User: The target is an acetyltransferase from Streptomyces.

Target sequence: MSKAASAEALLIRPRGSGDLAQAAAALVAVHEADGYPVEGVSQPEAWLSPSGLMAAWVAEQSGLIVGHVAISRPTGGRTGTLERLFVLPAARGRGAAERLIRVAEGFAQAHRLGLVLEVLAKDTAAIRLYRRLGWTETGRRTHHLDSGDSYPSLTFSAPSPAEPVGTA

Starting binder sequence: QLSDREQAYQYFVERFQEMSAEEVLEFMLQFFRITGNAKLLLYIFENMSPEQRKELLEELRRRQ

The predicted pose of the binder on its target:
């Protein structure tokens, strides 16, 4: 049995400007392992700061960034998009993705922002996680790449705050 | 034409040229400790300028 890296406390914190290089390196390592993002990682720091970026958080373990999530709001409406969620393979199984999602949900609730996401249908572990956390599937789409490749995807909405804004 | 992975690695070669040798070394040590993945680190080391490589090796020597 080889000696495994110590499972130190996982810290979830806001992403700072000094974090981008390490977050991008983590993204490249995730892409090497999983093929995520399917768009590729040729400009990884730019990919981590999508149009309308509102907030981002990192998961940190032993001084290294091991996970990431962001909320974007490209149109300035009352709905944000949870995106750029990933965790290094070596750091999985410790609840990092759940904690990142919960921090993003808390931010959206504090800003009275609805929260949605889109996930590739093949990402079945992520889909199970979102459902377990109370997210509700709202539709199906096709995610198109500039290459001409396409992937079926699902859309989800976060659980409402204690006082939902819905109509009907 | 470079593969998508090679383009990302080249991006880090350029990015780390803007960082101090201490910052680069600390990143490399922490990344390897947590992931065990040396591919990115070796690519960066093999493609950095001779001047930066010298500064990195001097920083490593200072830590001994």
């Amino acid at each position: 049995m080889s000696k495994a890296a110590s499972a130190e406390a996982l810290l979830i914190r806001p992403r700072g400007s000094g974090d981008l290089a390490q977050a991008a390196a983590a993204l490249v390592a995730v892409h090497e392992a999983d093929g995520y993002p399917v768009e590729g990682v040729s400009q990884p720091e730019a990919w981590l700061s999508p149009s309308g970026l509102m907030a981002a958080w990192v998961a940190e373990q032993s001084g290294l960034i091991v996970g990431h999530v962001a909320i974007s709001r490209p149109t300035g409406g009352r709905t944000g998009t949870l995106e750029r969620l990933f965790v290094l393979p070596a750091a999985r199984g410790r609840g990092a993705a759940e904690r990142l999602i919960r921090v993003a949900e808390g931010f959206a609730q504090a800003h009275r922002l609805g929260l949605v996401l889109e996930v590739l249908a093949k990402d079945t572990a992520a889909i199970r996680l979102y459902r377990r956390l109370g997210w509700t599937e709202t539709g199906r789409r096709t995610h198109h790449l500039d290459s001409g490749d396409s992937y079926p995807s699902l859309t989800f909405s976060a659980p409402s705050p204690a006082e939902p804004v819905g109509t009907a | 034409q470079l593969s998508d992975r090679e383009q990302a690695y080249q991006y880090f070669v350029e990015r780390f040229q803007e960082m101090s040798a201490e910052e680069v070394l600390e990143f490399m040590l922490q990344f390897f400790r947590i992931t065990g993945n040396a591919k990115l680190l070796l690519y960066i080391f093999e493609n950095m300028s001779p001047e930066q490589r010298k500064e990195l090796l001097e920083e490593l020597r200072r830590r001994q």

Advisor: All structures and changes in binding discussed here are computational predictions, unconfirmed by measurement.

User: Does the binder mutation D4E leave the target bound more firmly than the starting design does?

Advisor: No, about as firmly, by prediction. In the binder's first helix, either acidic residue touches target G40 and hydrogen-bonds to the V41 backbone. The starting design remains the running best.

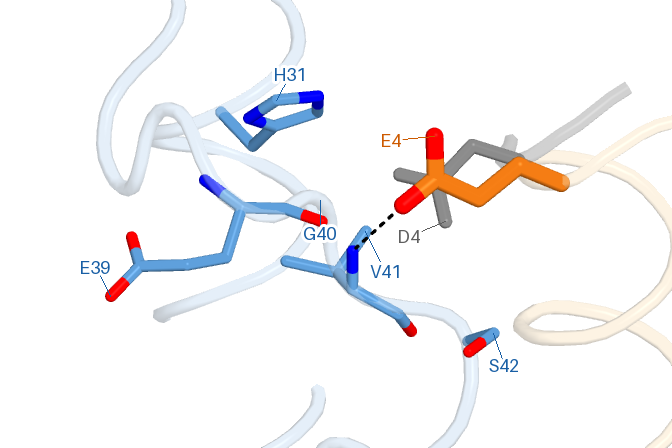
D4E near target G40, V41 and S42, with the old side chain gray, the new one orange and target residues blue. Each close-up shows one of several predicted models, with close polar atoms joined by dashes; the description keeps to bonds found in a majority of the models.

User: Does Y9W weaken the interaction?

Advisor: Yes, it is predicted to. Binder Y9 rests against target V28 and E32 and hydrogen-bonds to E32. Tryptophan is bulkier and lacks the hydroxyl, which may matter, but it cannot be placed reliably.

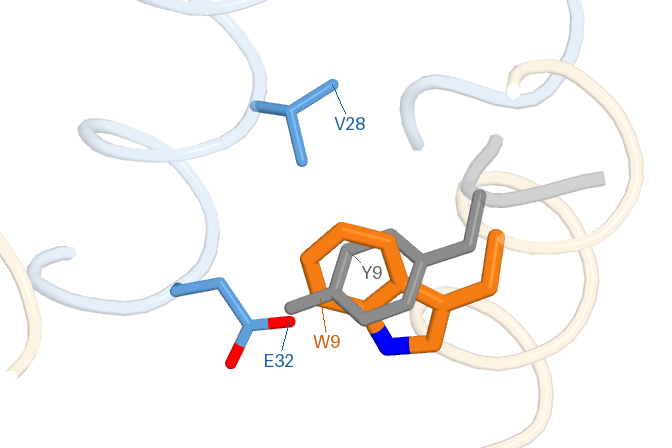
Y9W beside target V28 and E32.

User: Briefly: Y11I+F27P and binding?

Advisor: Greatly impaired, in the model. Binder Y11 touches target P44 and hydrogen-bonds to E45, while F27, in the second helix, lies against target Q22 and A25. The candidate's placement is uncertain. Proline may disrupt that helix, but the two effects cannot be separated.

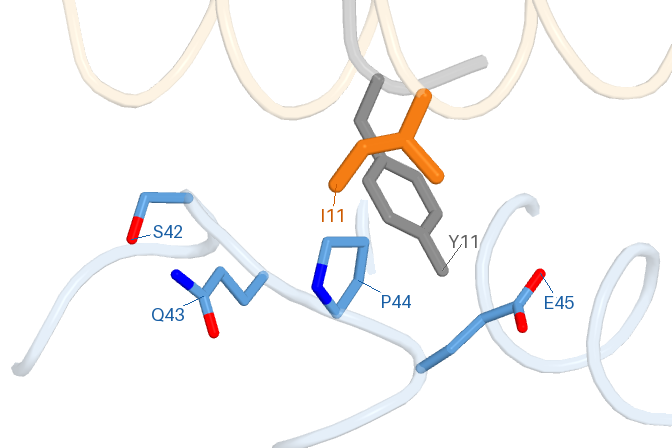
Y11I beside target S42, Q43, P44 and E45.

User: Would F12A+Q30R hold the target more firmly than the running best?

Advisor: No, less firmly, by prediction. Binder F12 covers target A24, A25, V28 and P44, and Q30 touches target L64. Alanine may cover too little of that nonpolar patch, but with no dependable new contacts, either mutation could be responsible.

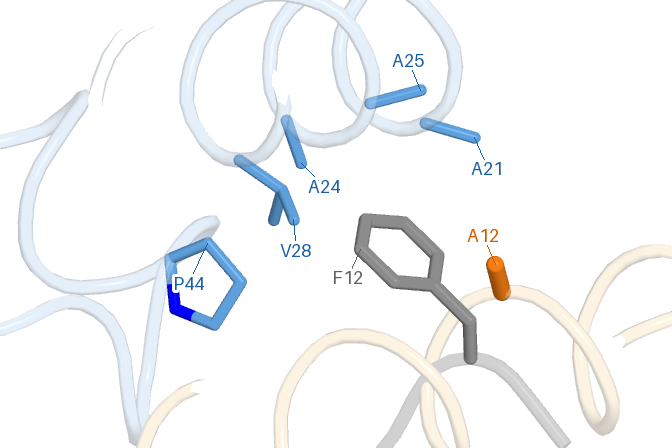
F12A near target A24, A25, V28 and P44.

User: Does Y11K weaken the interaction?

Advisor: Yes, the predicted interaction weakens. Lysine could in principle pair with target E45, replacing tyrosine's hydrogen bond, but no trustworthy binding arrangement emerges. A nearby opposite charge does not guarantee a salt bridge.

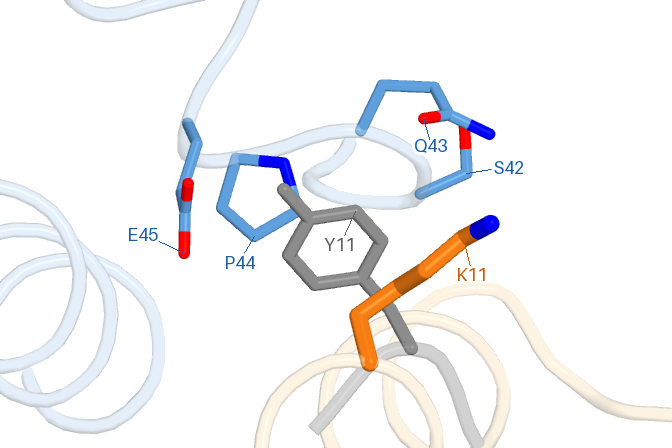
Y11K beside target Q43, P44 and E45.

User: What about I34L and binding?

Advisor: The prediction is that it suffers. Binder I34, in the second helix, meets target L64 and V66. Leucine is similarly nonpolar but branches differently, so shape may matter, though its own contacts are unresolved.

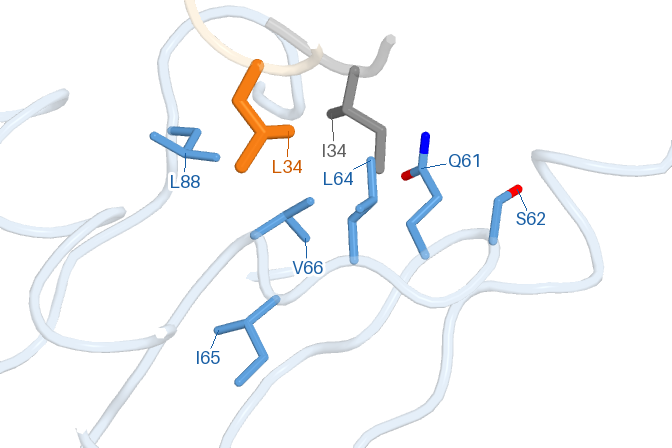
I34L near target Q61, L64 and V66.

User: I'm curious whether F12V gives a firmer hold than the running best.

Advisor: Yes, a far firmer predicted hold, making this the running best. Valine keeps target A24 and A25 while giving up V28 and P44. Binder Y11 now reaches target A24, F16 reaches A21, and I34 trades V66 for Q61. Removing the large ring plausibly lets the first helix settle against the target's small alanines.

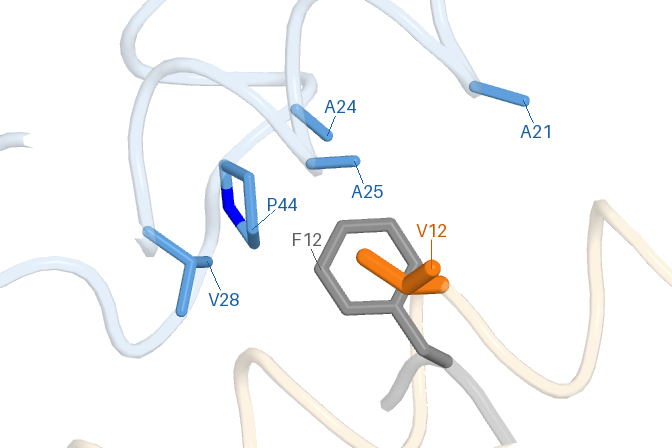
F12V near target A21, A24, A25 and V28.

User: Does Q30N weaken the interaction?

Advisor: Yes, according to the prediction. Binder Q30 only grazes target S62 and L64, whereas asparagine hydrogen-bonds to the S62 backbone and rests on L64. These added contacts do not explain the loss.

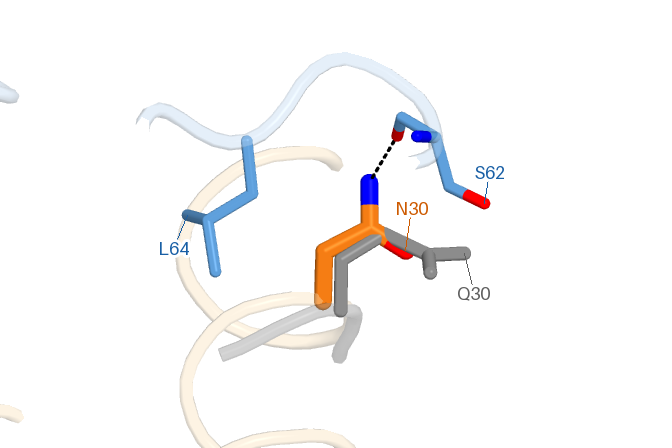
Q30N beside target S62 and L64.

User: Briefly: A8V and binding?

Advisor: It impairs predicted binding. Binder A8 touches target V41, and valine also reaches A24, V28 and P44. However, binder D4 loses a hydrogen bond to the target's S42 backbone, and F31 leaves target A29. The extra bulk may push the binder out of position.

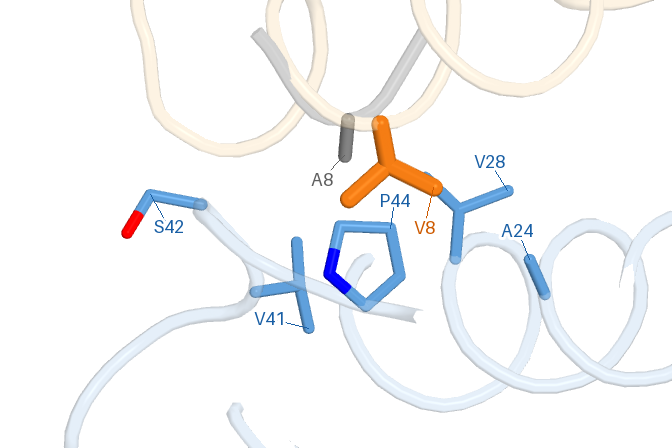
A8V among target A24, V28, V41 and P44.

User: Is the target bound more firmly with F16R than with the running best?

Advisor: No, far less firmly, as modelled. Binder F16, in the first helix, lies on target A21. Arginine has no reliable placement, and its charge probably suits this nonpolar spot poorly.

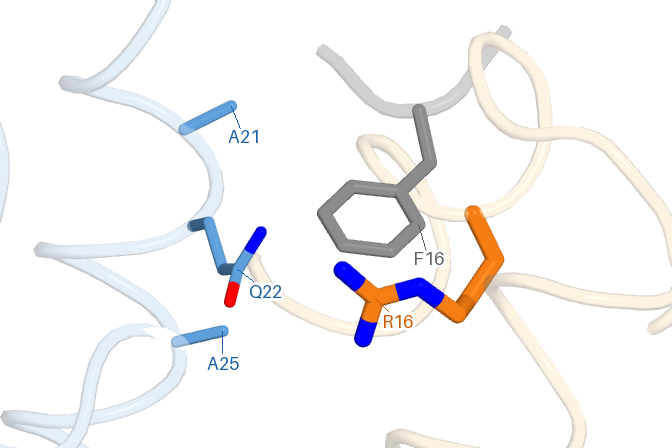
F16R near target A21, Q22 and A25.

User: Does Y9F+Q30S weaken the interaction?

Advisor: Yes, it is expected to. Phenylalanine keeps the contact with target V28 but loses the hydrogen bond to E32, while serine rests on target L64, which Q30 only brushed. The missing hydroxyl is a plausible cause, but neither mutation is isolated.

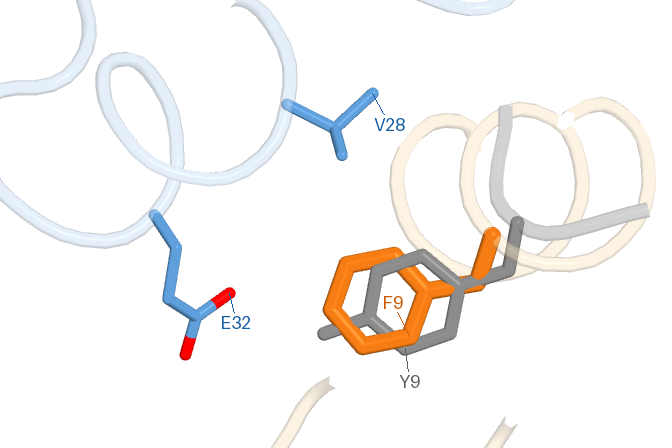
Y9F beside target V28 and E32.

User: And F31K, for binding?

Advisor: A large predicted loss. Binder F31, in the second helix, sits against target A29 and L64. Lysine's contacts cannot be established, but it would likely bury a charge where a nonpolar ring fits.

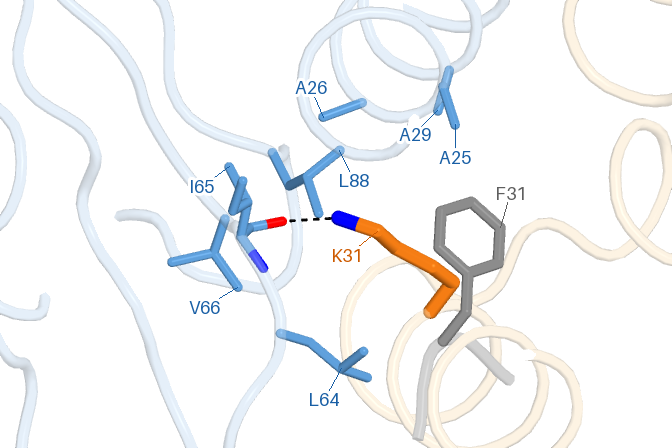
F31K near target A25, A29, L64 and L88.

User: Does R15L+E18Q grip the target more firmly than the running best?

Advisor: Yes, more firmly by prediction, so it becomes the running best, keeping V12. Both mutations lie in the first helix. R15 touches target A21, and leucine touches both A21 and E45, while position 18 makes no lasting contact before or after. Binder Y11 gains target Q43 but leaves A24, and D4 leaves G40. Leucine may suit the surface around A21 better, though the credit belongs to the pair.

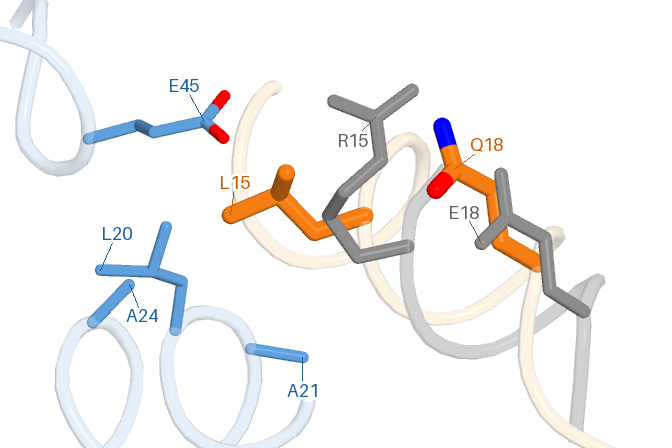
R15L+E18Q with target L20, A21, A24 and E45.

User: Does F31K weaken the interaction in this new background?

Advisor: Yes, the predicted weakening is again large. The ring's contacts with target A29 and L64 have no dependable replacement, reinforcing the inference that this position needs a nonpolar side chain.

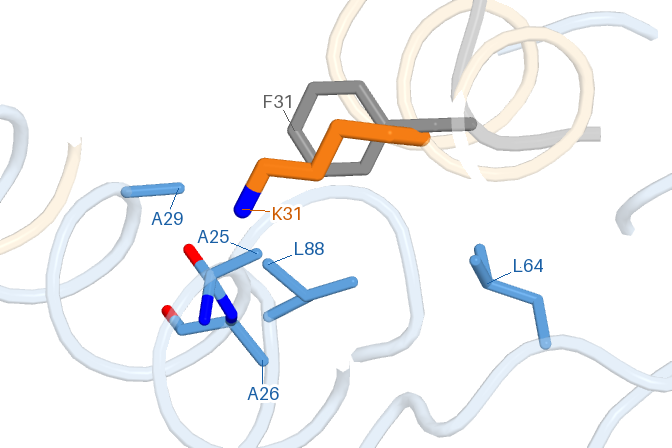
F31K, laid onto the earlier design's pose, near target A29, L64 and L88.

User: Briefly: Y11S and binding?

Advisor: It improves predicted binding and joins the running best. Tyrosine touches target Q43, P44 and E45, hydrogen-bonding to E45. Serine keeps P44 and bonds to the S42 backbone instead, while binder V12 gains target V28. A short polar side chain may fit this loop more closely than tyrosine or lysine, although lysine was tried in an earlier background.

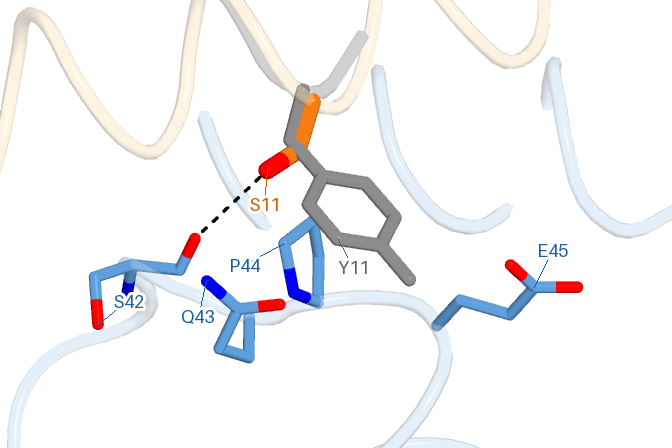
Y11S beside target S42, Q43, P44 and E45.

User: Would V12F bind more firmly than the running best?

Advisor: No, far less firmly, in the prediction. Binder V12 nestles against target A24, A25 and V28, and restoring phenylalanine leaves the binder's placement uncertain. This agrees with F12V in suggesting that the ring is too large here.

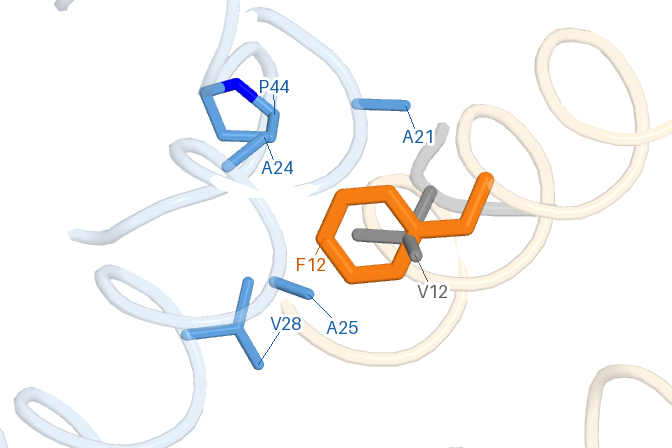
V12F near target A24, A25 and V28.

User: Does L40W weaken the interaction?

Advisor: Yes, the computed weakening is large. Binder L40, in the third helix, touches target A25, and tryptophan reaches V28 as well. The contacts alone do not explain the drop, though crowding is possible.

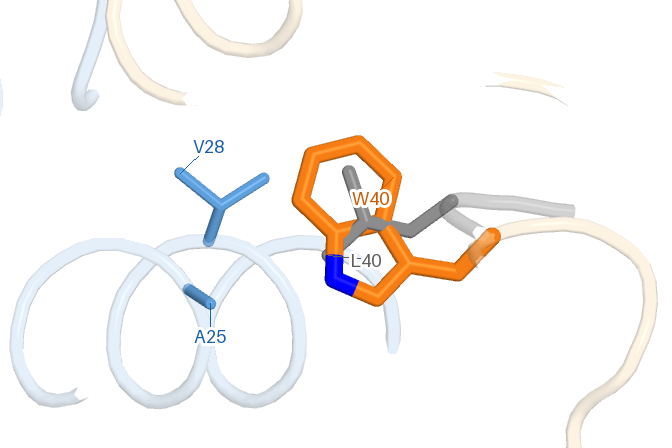
L40W beside target A25 and V28.

User: Which design is best overall?

Advisor: The one carrying Y11S+F12V+R15L+E18Q. It is predicted to bind far better than the starting design, with a confidently modelled interface.

Its sequence: QLSDREQAYQSVVELFQQMSAEEVLEFMLQFFRITGNAKLLLYIFENMSPEQRKELLEELRRRQ

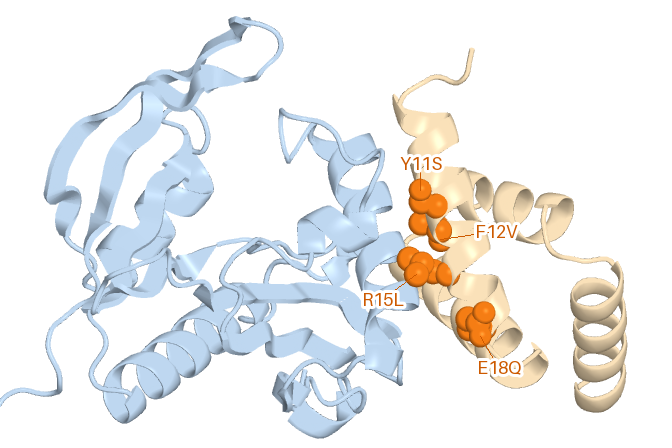
The final complex, with the target pale blue, the binder pale orange and the side chains of Y11S+F12V+R15L+E18Q as orange spheres.

User: What does this target want from a binder?

Advisor: The predictions favor closely fitted nonpolar side chains over the target helix bearing A21, A24, A25, V28 and A29. That means a compact valine at binder position 12, alanine at 8, leucine at 40 and phenylalanine at 16. Leucine at 15 also fits, though it was only tried alongside Q18. On the binder's second helix, F27, F31 and I34 cover the region around target L64.

Around that core, they favor a small hydrogen-bonding residue at binder position 11 for the target's S42 backbone, and tyrosine at 9 for target E32. In the final model, binder R5 and K39 also form salt bridges with target E32, and R33 forms one with target E8, though these positions were never varied. Binder position 4 tolerates either acidic residue, while no candidate replacing Q30 does better.

The predictions argue against positive charges at binder positions 16 and 31, extra bulk at 8, 9, 12 and 40, and leucine at 34. On this surface they favor a side chain that lets its neighbors settle over one that simply touches more of the target.